Mutations at the interface of a minibinder and an amidotransferase

The target is D-fructose-6-phosphate amidotransferase from Burkholderia.

Target sequence: MTAYIVFDIDVHDARGYEEYREIGAPTVAEFGGRFLVRGGEAATLEGAWSPRRVVVLEFDSIERAQAWYESDGYRRAREIRERTARTIGIIVQGAAPATTVGERG

Starting minibinder, the first reference: MLERVLALIAELKRSVSGIDFRDDDVFRRAREEAIRVARSALDQVPESEADEVLSAIDELDTAQFAQYERAKRRRAAR

The two are predicted to dock like this:
């Protein structure tokens, strides 16, 4: 069942963060993931949260999302992200879809 | 400076649809150029403007990977 990773990334060293993007982005596709949101404009609807860079990834399952996050390839990229940005993130189980599986490509 | 670097990235993004990525070396070279452009753009702007540059780079990357996936589908259809 589809799962999502949501990151809110507060970049404090953009030049170094670019290295994270270079190494990390290809690893998403390797685990069958895709970017749904990649730093798009965000607006707060309520609460004290002021998002910076929001990233939303979609994976076929929680297990795939977890495997990606813990993979050697992403772990190397994550070390760079941790030096160049402050991140909060979660994995979220998707709702059961009403749509046909496989047509979401 | 911001406007200039954003315009350069946008121009590179616009050119993506005309590139045949069926050859993996062509894609690799395009990725290398995109990386050089991204690094240069981030070197030229203050940190307070970096979010806009990062967003533009993300759009370029998205376009390149989308074009590469289209090329792979055409190659597989042969």
């Amino acid at each position: 069942m589809t799962a999502y990773i949501v990151f809110d990334i507060d970049v404090h060293d953009a030049r170094g963060y670019e290295e994270y993007r270079e190494i990390g982005a290809p690893t998403v596709a390797e685990f069958g993931g895709r970017f749904l949101v990649r730093g798009g404009e965000a607006a707060t609807l309520e609460g004290a949260w002021s998002p910076r860079r929001v990233v939303v990834l979609e994976f076929d399952s929680i297990e795939r999302a977890q495997a990606w996050y813990e993979s050697d390839g992403y772990r190397r990229a994550r070390e760079i992200r941790e030096r160049t940005a402050r991140t909060i993130g979660i994995i979220v189980q998707g709702a059961a879809p009403a749509t046909t599986v496989g047509e979401r490509g | 400076m911001l406007e200039r670097v954003l315009a350069l990235i946008a121009e590179l993004k616009r050119s993506v649809s005309g590139i045949d990525f069926r050859d993996d070396d062509v894609f690799r070279r395009a990725r290398e150029e995109a990386i050089r452009v991204a690094r240069s753009a981030l070197d030229q702007v203050p940190e307070s403007e970096a979010d806009e540059v990062l967003s533009a780079i993300d759009e370029l990357d998205t376009a390149q990977f989308a074009q590469y996936e289209r090329a792979k589908r055409r190659r597989a259809a042969r």

All structures and effects described here come from computational prediction of the interface, not from measurement.

The first mutant, A38R+E47N, is predicted to diminish binding sharply. In the reference, binder A38 on helix 2 grazes target E18, while binder E47 on helix 3 lies against target D13 and A14 and hydrogen-bonds to the A14 backbone. The mutant cannot be placed reliably. Arginine may crowd the interface, or the shorter asparagine may miss that backbone.

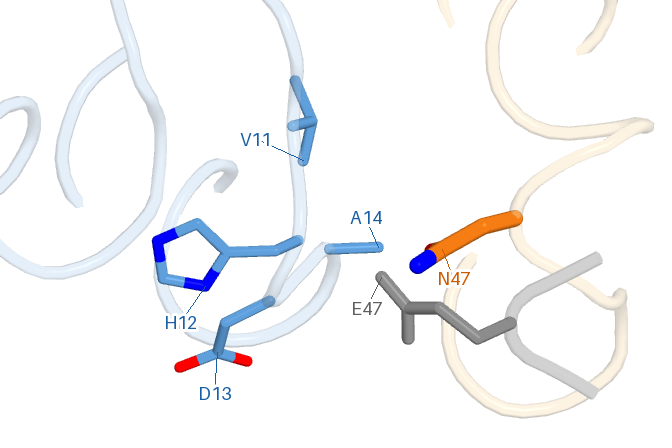
Binder E47N near target V11, H12, D13 and A14, with the old side chain gray, the new one orange and target residues blue. Here and below, any dashes link polar atoms that lie close in one sampled model; a bond that most other predictions lack is treated as absent in the text.

S55N+F65W, both on helix 3, is expected to enhance affinity. Serine only brushed target G39 and R53, whereas asparagine hydrogen-bonds to R53. Phenylalanine had no lasting contact, but the larger tryptophan ring rests on the nonpolar target residues P26 and A29. Binder R31 also gains contacts with target E22 and P26, and binder D61 settles against target R38. Either mutation could be responsible, and both enter the new reference.

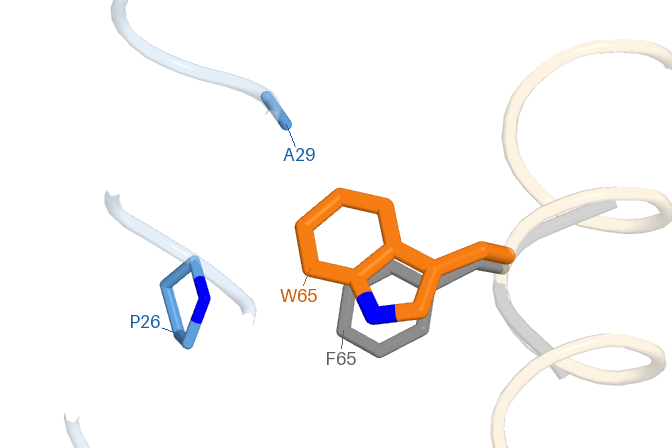
Binder F65W beside target P26 and A29.

D43S+L54I is computed to be strongly unfavorable. Binder D43 on helix 2 forms a salt bridge with target R15, and binder L54 on helix 3 nestles among target V11, A14, Y17 and R53. No dependable complex emerges. Serine removes the charge, and isoleucine, branching closer to the backbone, may fit this largely hydrophobic patch poorly.

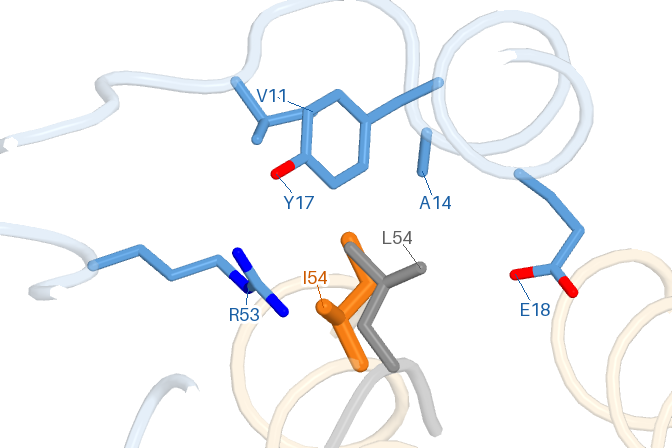
Binder L54I among target V11, A14, Y17, E18 and R53.

R39I+D43S+D51N is expected to reduce affinity greatly. Binder R39 and D43 on helix 2 pair with target E22 and R15, respectively, and binder D51 on helix 3 has a backbone hydrogen bond with target R53. The mutant's position is uncertain, but losing two salt bridges is a plausible cause.

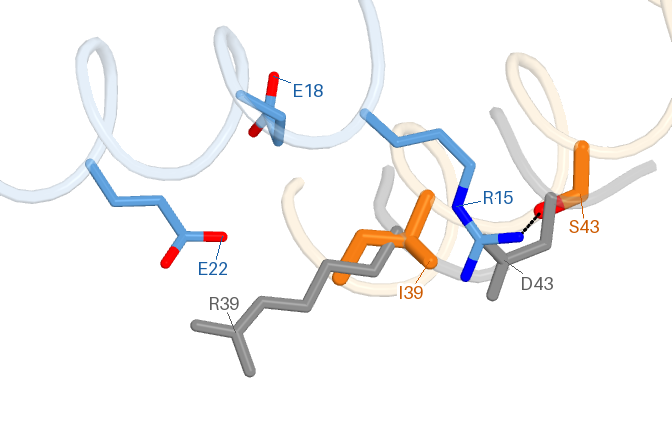
Binder R39I+D43S with target R15, E18 and E22.

The combination D51N+D58Y+W65H is predicted to diminish binding severely. Binder D58 on helix 3 forms salt bridges with target R21, R38 and R53, a positive cluster whose charge tyrosine cannot offset. Histidine also offers target P26 and A29 less surface than tryptophan. Without a credible bound structure, neither these changes nor the neutralization of binder D51 can be singled out.

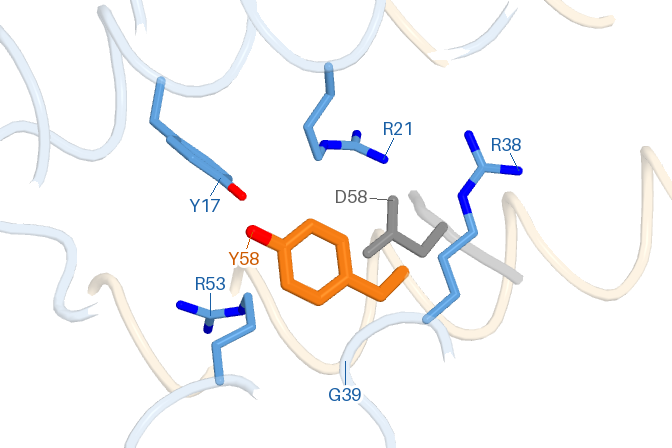
Binder D58Y with target Y17, R21, R38, G39 and R53.

On its own, Q64L is computed to be highly unfavorable. Binder Q64 on helix 3 has no persistent contact with the target, yet leucine here leaves the binding arrangement unresolved. The contacts do not explain this result.

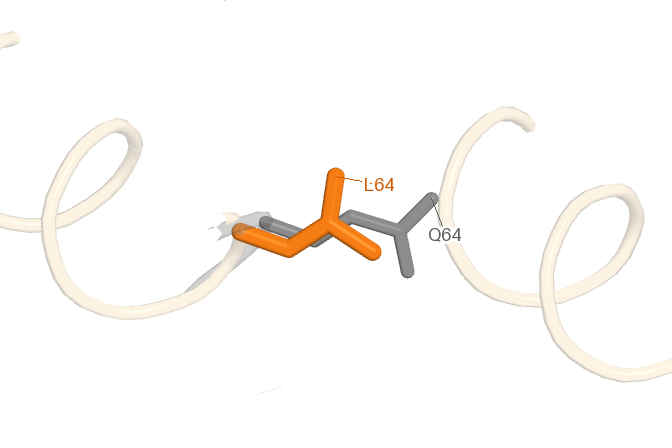
Binder Q64L, with no target residue near enough to draw.

R31I+A50V+L54A is expected to reduce affinity steeply. Binder R31 on helix 2 hydrogen-bonds to the backbone of target E22 and leans on target P26, and an isoleucine side chain cannot donate that bond. On helix 3, valine adds bulk where binder A50 skims target A14, while L54A probably leaves the neighboring hydrophobic patch underfilled. No reliable complex is available to check these ideas.

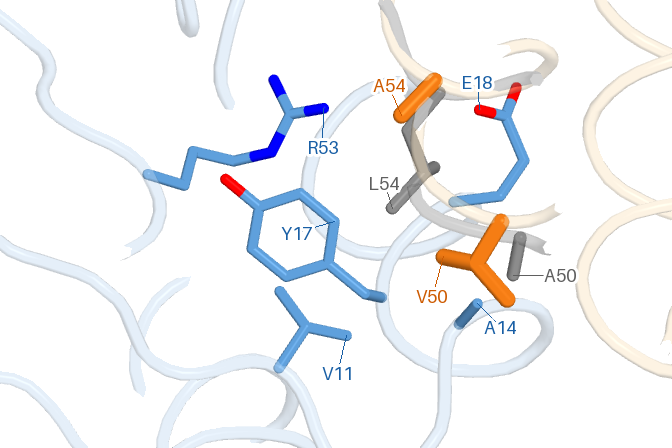
Binder A50V+L54A laid onto the reference pose, with target V11, A14, Y17, E18 and R53.

The single mutation I35A is predicted to diminish binding. Binder I35 on helix 2 presses against target E22, whereas alanine only just reaches target E18 and E22. Binder R31 also loses its hold on target E22 and P26, and binder E47 its packing against target D13. A larger side chain here seems to steady the surrounding interface.

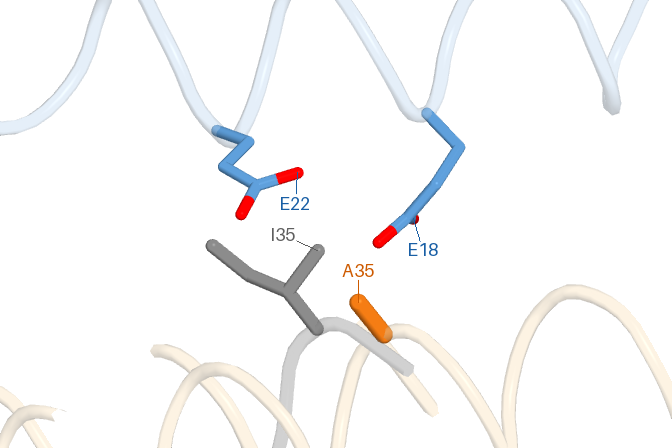
Binder I35A beside target E18 and E22.

R31K+E47Q is computed to be very unfavorable. Both mutations are conservative, yet the mutant finds no convincing placement. Lysine lacks the broad guanidinium group that may suit the backbone of target E22. Glutamine removes a close approach of like charges with target D13, but may accept a weaker hydrogen bond from the backbone of target A14.

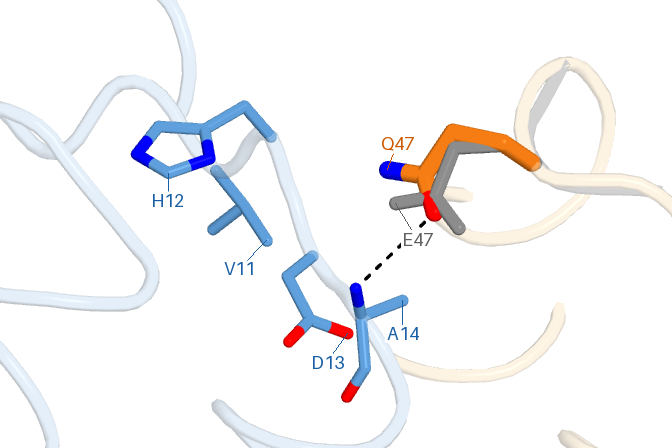
Binder E47Q near target V11, H12, D13 and A14.

With D51S+D58K, the expected effect is reduced affinity. Both aspartates engaged target R53, and binder D58 also paired with target R21 and R38. The mutant docks differently, with its S51 hydrogen-bonding to target E63 and its K58 lying against target F31 and A67. Repulsion between lysine and the arginine cluster probably contributes to the move.

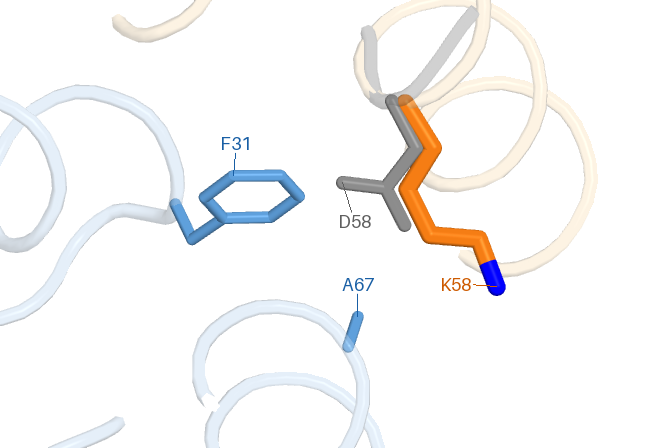
Binder D58K with target F31 and A67, the old binder laid onto the new pose.

L54A+D61V is predicted to diminish binding drastically. Alanine shortens the side chain that covered target V11, A14 and Y17, and valine cannot keep the salt bridge from binder D61 on helix 3 to target R38. The mutant has no well-defined position, perhaps because a hydrophobic anchor and a charged one go together.

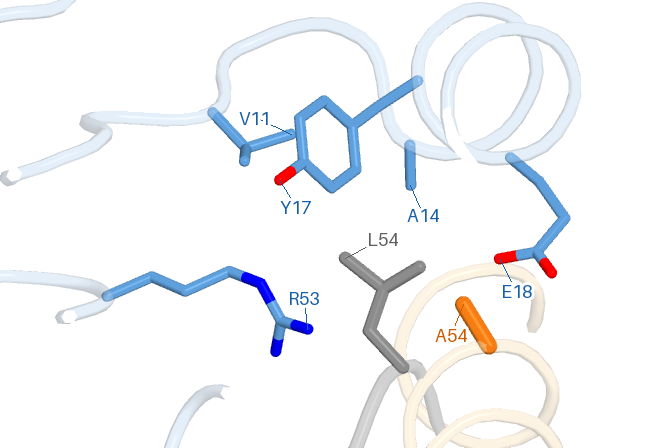
Binder L54A among target V11, A14, Y17, E18 and R53.

E47D alone is expected to reduce affinity by a wide margin. Aspartate keeps the charge but is one methylene shorter. It gives up the packing against target D13 and A14 and the hydrogen bond to the A14 backbone, and merely brushes target R15. Binder R31 loses its contacts too. Reach therefore appears to matter at binder position 47, where negative charge is not enough.

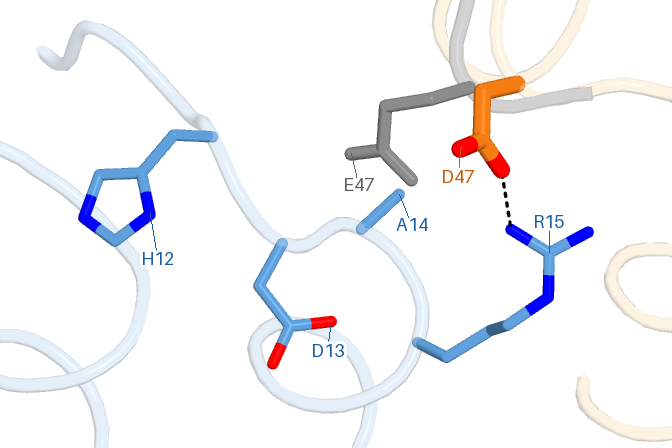
Binder E47D near target H12, D13, A14 and R15.

For R31H+E47K+I57M, the computed effect is strongly unfavorable. The mutant replaces the binder residues that bond to the target backbone at E22 and A14, along with binder I57 on helix 3, which touches target R21. Its placement is unclear. Histidine may be too short, and a lysine side chain cannot accept a hydrogen bond as glutamate does.

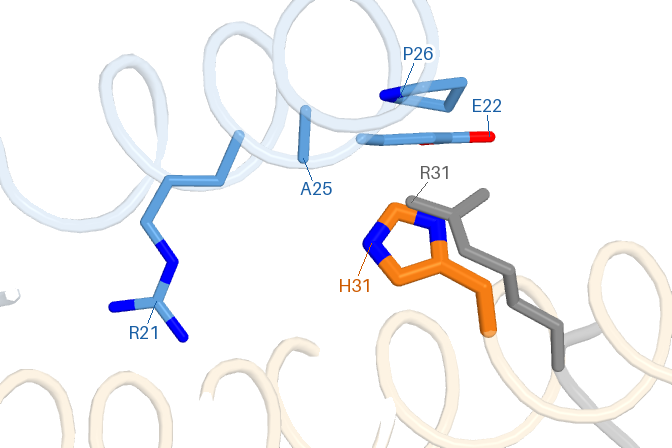
Binder R31H with target R21, E22, A25 and P26.

D61E+T62A is predicted to diminish binding greatly. Both helix 3 residues hold target R38, binder D61 through a salt bridge and packing, and binder T62 through a hydrogen bond. No trustworthy complex results. The longer glutamate may misplace the charge, and alanine has no hydroxyl to offer.

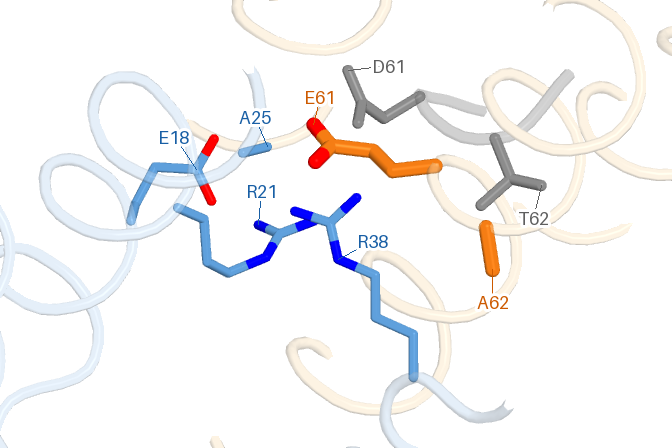
Binder D61E+T62A with target E18, R21, A25 and R38.

R39E+I57K is expected to reduce affinity sharply. Binder R39 lies close to the like-charged target R15 but pairs with target E22, which glutamate would tend to repel. Lysine, in turn, puts a positive charge where isoleucine met target R21. Either repulsion could explain why the mutant has no settled position.

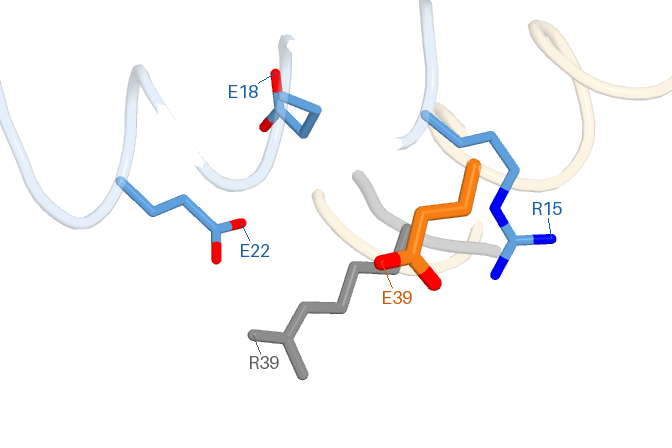
Binder R39E with target R15, E18 and E22.

E33R+I35H+A38Y, all on helix 2, is predicted to boost binding. Histidine keeps isoleucine's packing against target E22 and adds a hydrogen bond to target E18. Tyrosine lies against target E18, as alanine did in the reference, but has a broader surface to offer. Binder position 33 makes no regular contact before or after, and binder E47 loses its packing against target A14. The gain plausibly arises around target E18, although no mutation is isolated. This mutant becomes the reference.

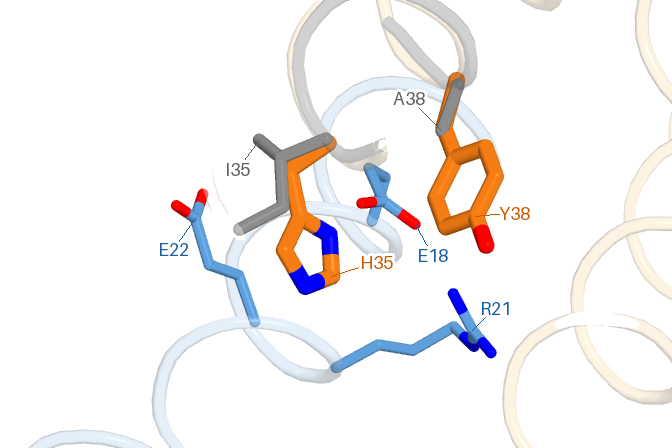
Binder I35H+A38Y with target E18, R21 and E22.

I57A is computed to be favorable. Isoleucine rested against target R21, which alanine hardly reaches, so the contacts alone do not explain the gain. One possibility is that a small side chain gives this arginine more room to pair with binder D58 and D61. The mutation joins the reference.

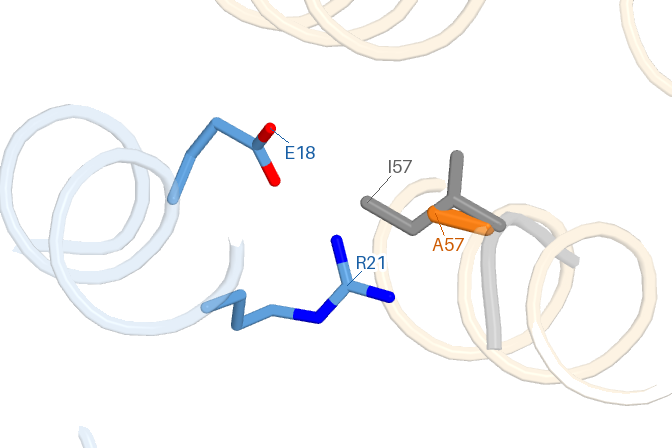
Binder I57A beside target E18 and R21.

Made in this reference, Q64L is expected to leave affinity about the same. Neither side chain holds on to the target. Elsewhere, the salt bridge to target E22 passes from binder R39 to binder R31, and binder H35 gains contacts with target E18 and E19. The contrast with the earlier Q64L mutant suggests that the predicted effect depends on the surrounding sequence. The mutation is not kept.

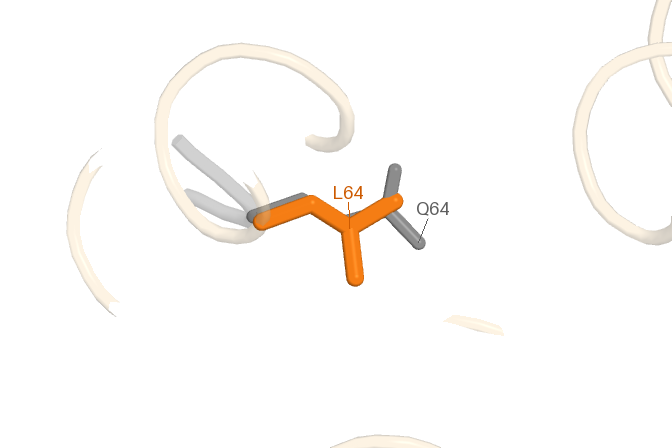
Binder Q64L, with no target residue within drawing range.

A7S+K13R+D20E is computed to be essentially neutral. Binder positions 7 and 13 on helix 1 and position 20 in a loop make no sustained target contact before or after, which fits the outcome, although binder D61 loses its packing against target R38. The reference stands.

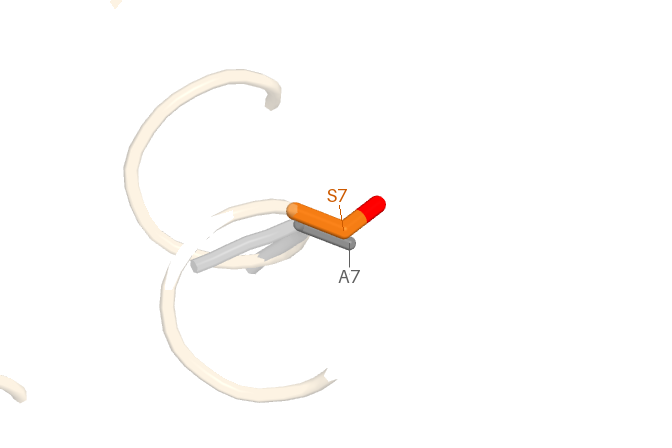
Binder A7S, with no target residue close enough to show.

The best design overall carries E33R+I35H+A38Y+S55N+I57A+F65W. It is predicted to bind far better than the starting design, and its interface is modelled with confidence.

Final sequence: MLERVLALIAELKRSVSGIDFRDDDVFRRARERAHRVYRSALDQVPESEADEVLNAADELDTAQWAQYERAKRRRAAR

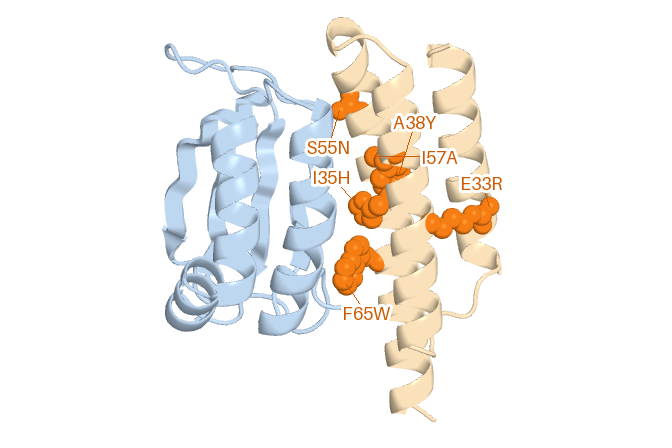
The whole final complex, with the target pale blue, the binder pale orange and side chains that differ from the start as orange spheres.

Against this target, the predictions favor aspartates at binder positions 51, 58 and 61 facing target R21, R38 and R53, supported by a hydrogen bond from binder N55 and accompanied by a small residue at 57. The same helix is best served by leucine at 54 against target A14 and Y17, tryptophan at 65 over target P26 and A29, and glutamate at 47 reaching the backbone of target A14. On binder helix 2, the favored set is R31, H35, Y38 and R39 around target E18 and E22, with binder L42 against target A14, R15 and E18, and binder D43 paired with target R15.

The predictions most directly disfavor shortening binder E47 or cutting position 35 down to alanine. Combined mutants also argue against reshaping binder L54, replacing binder R31, removing the acids that face target arginines, or turning a salt bridge into a pair of like charges.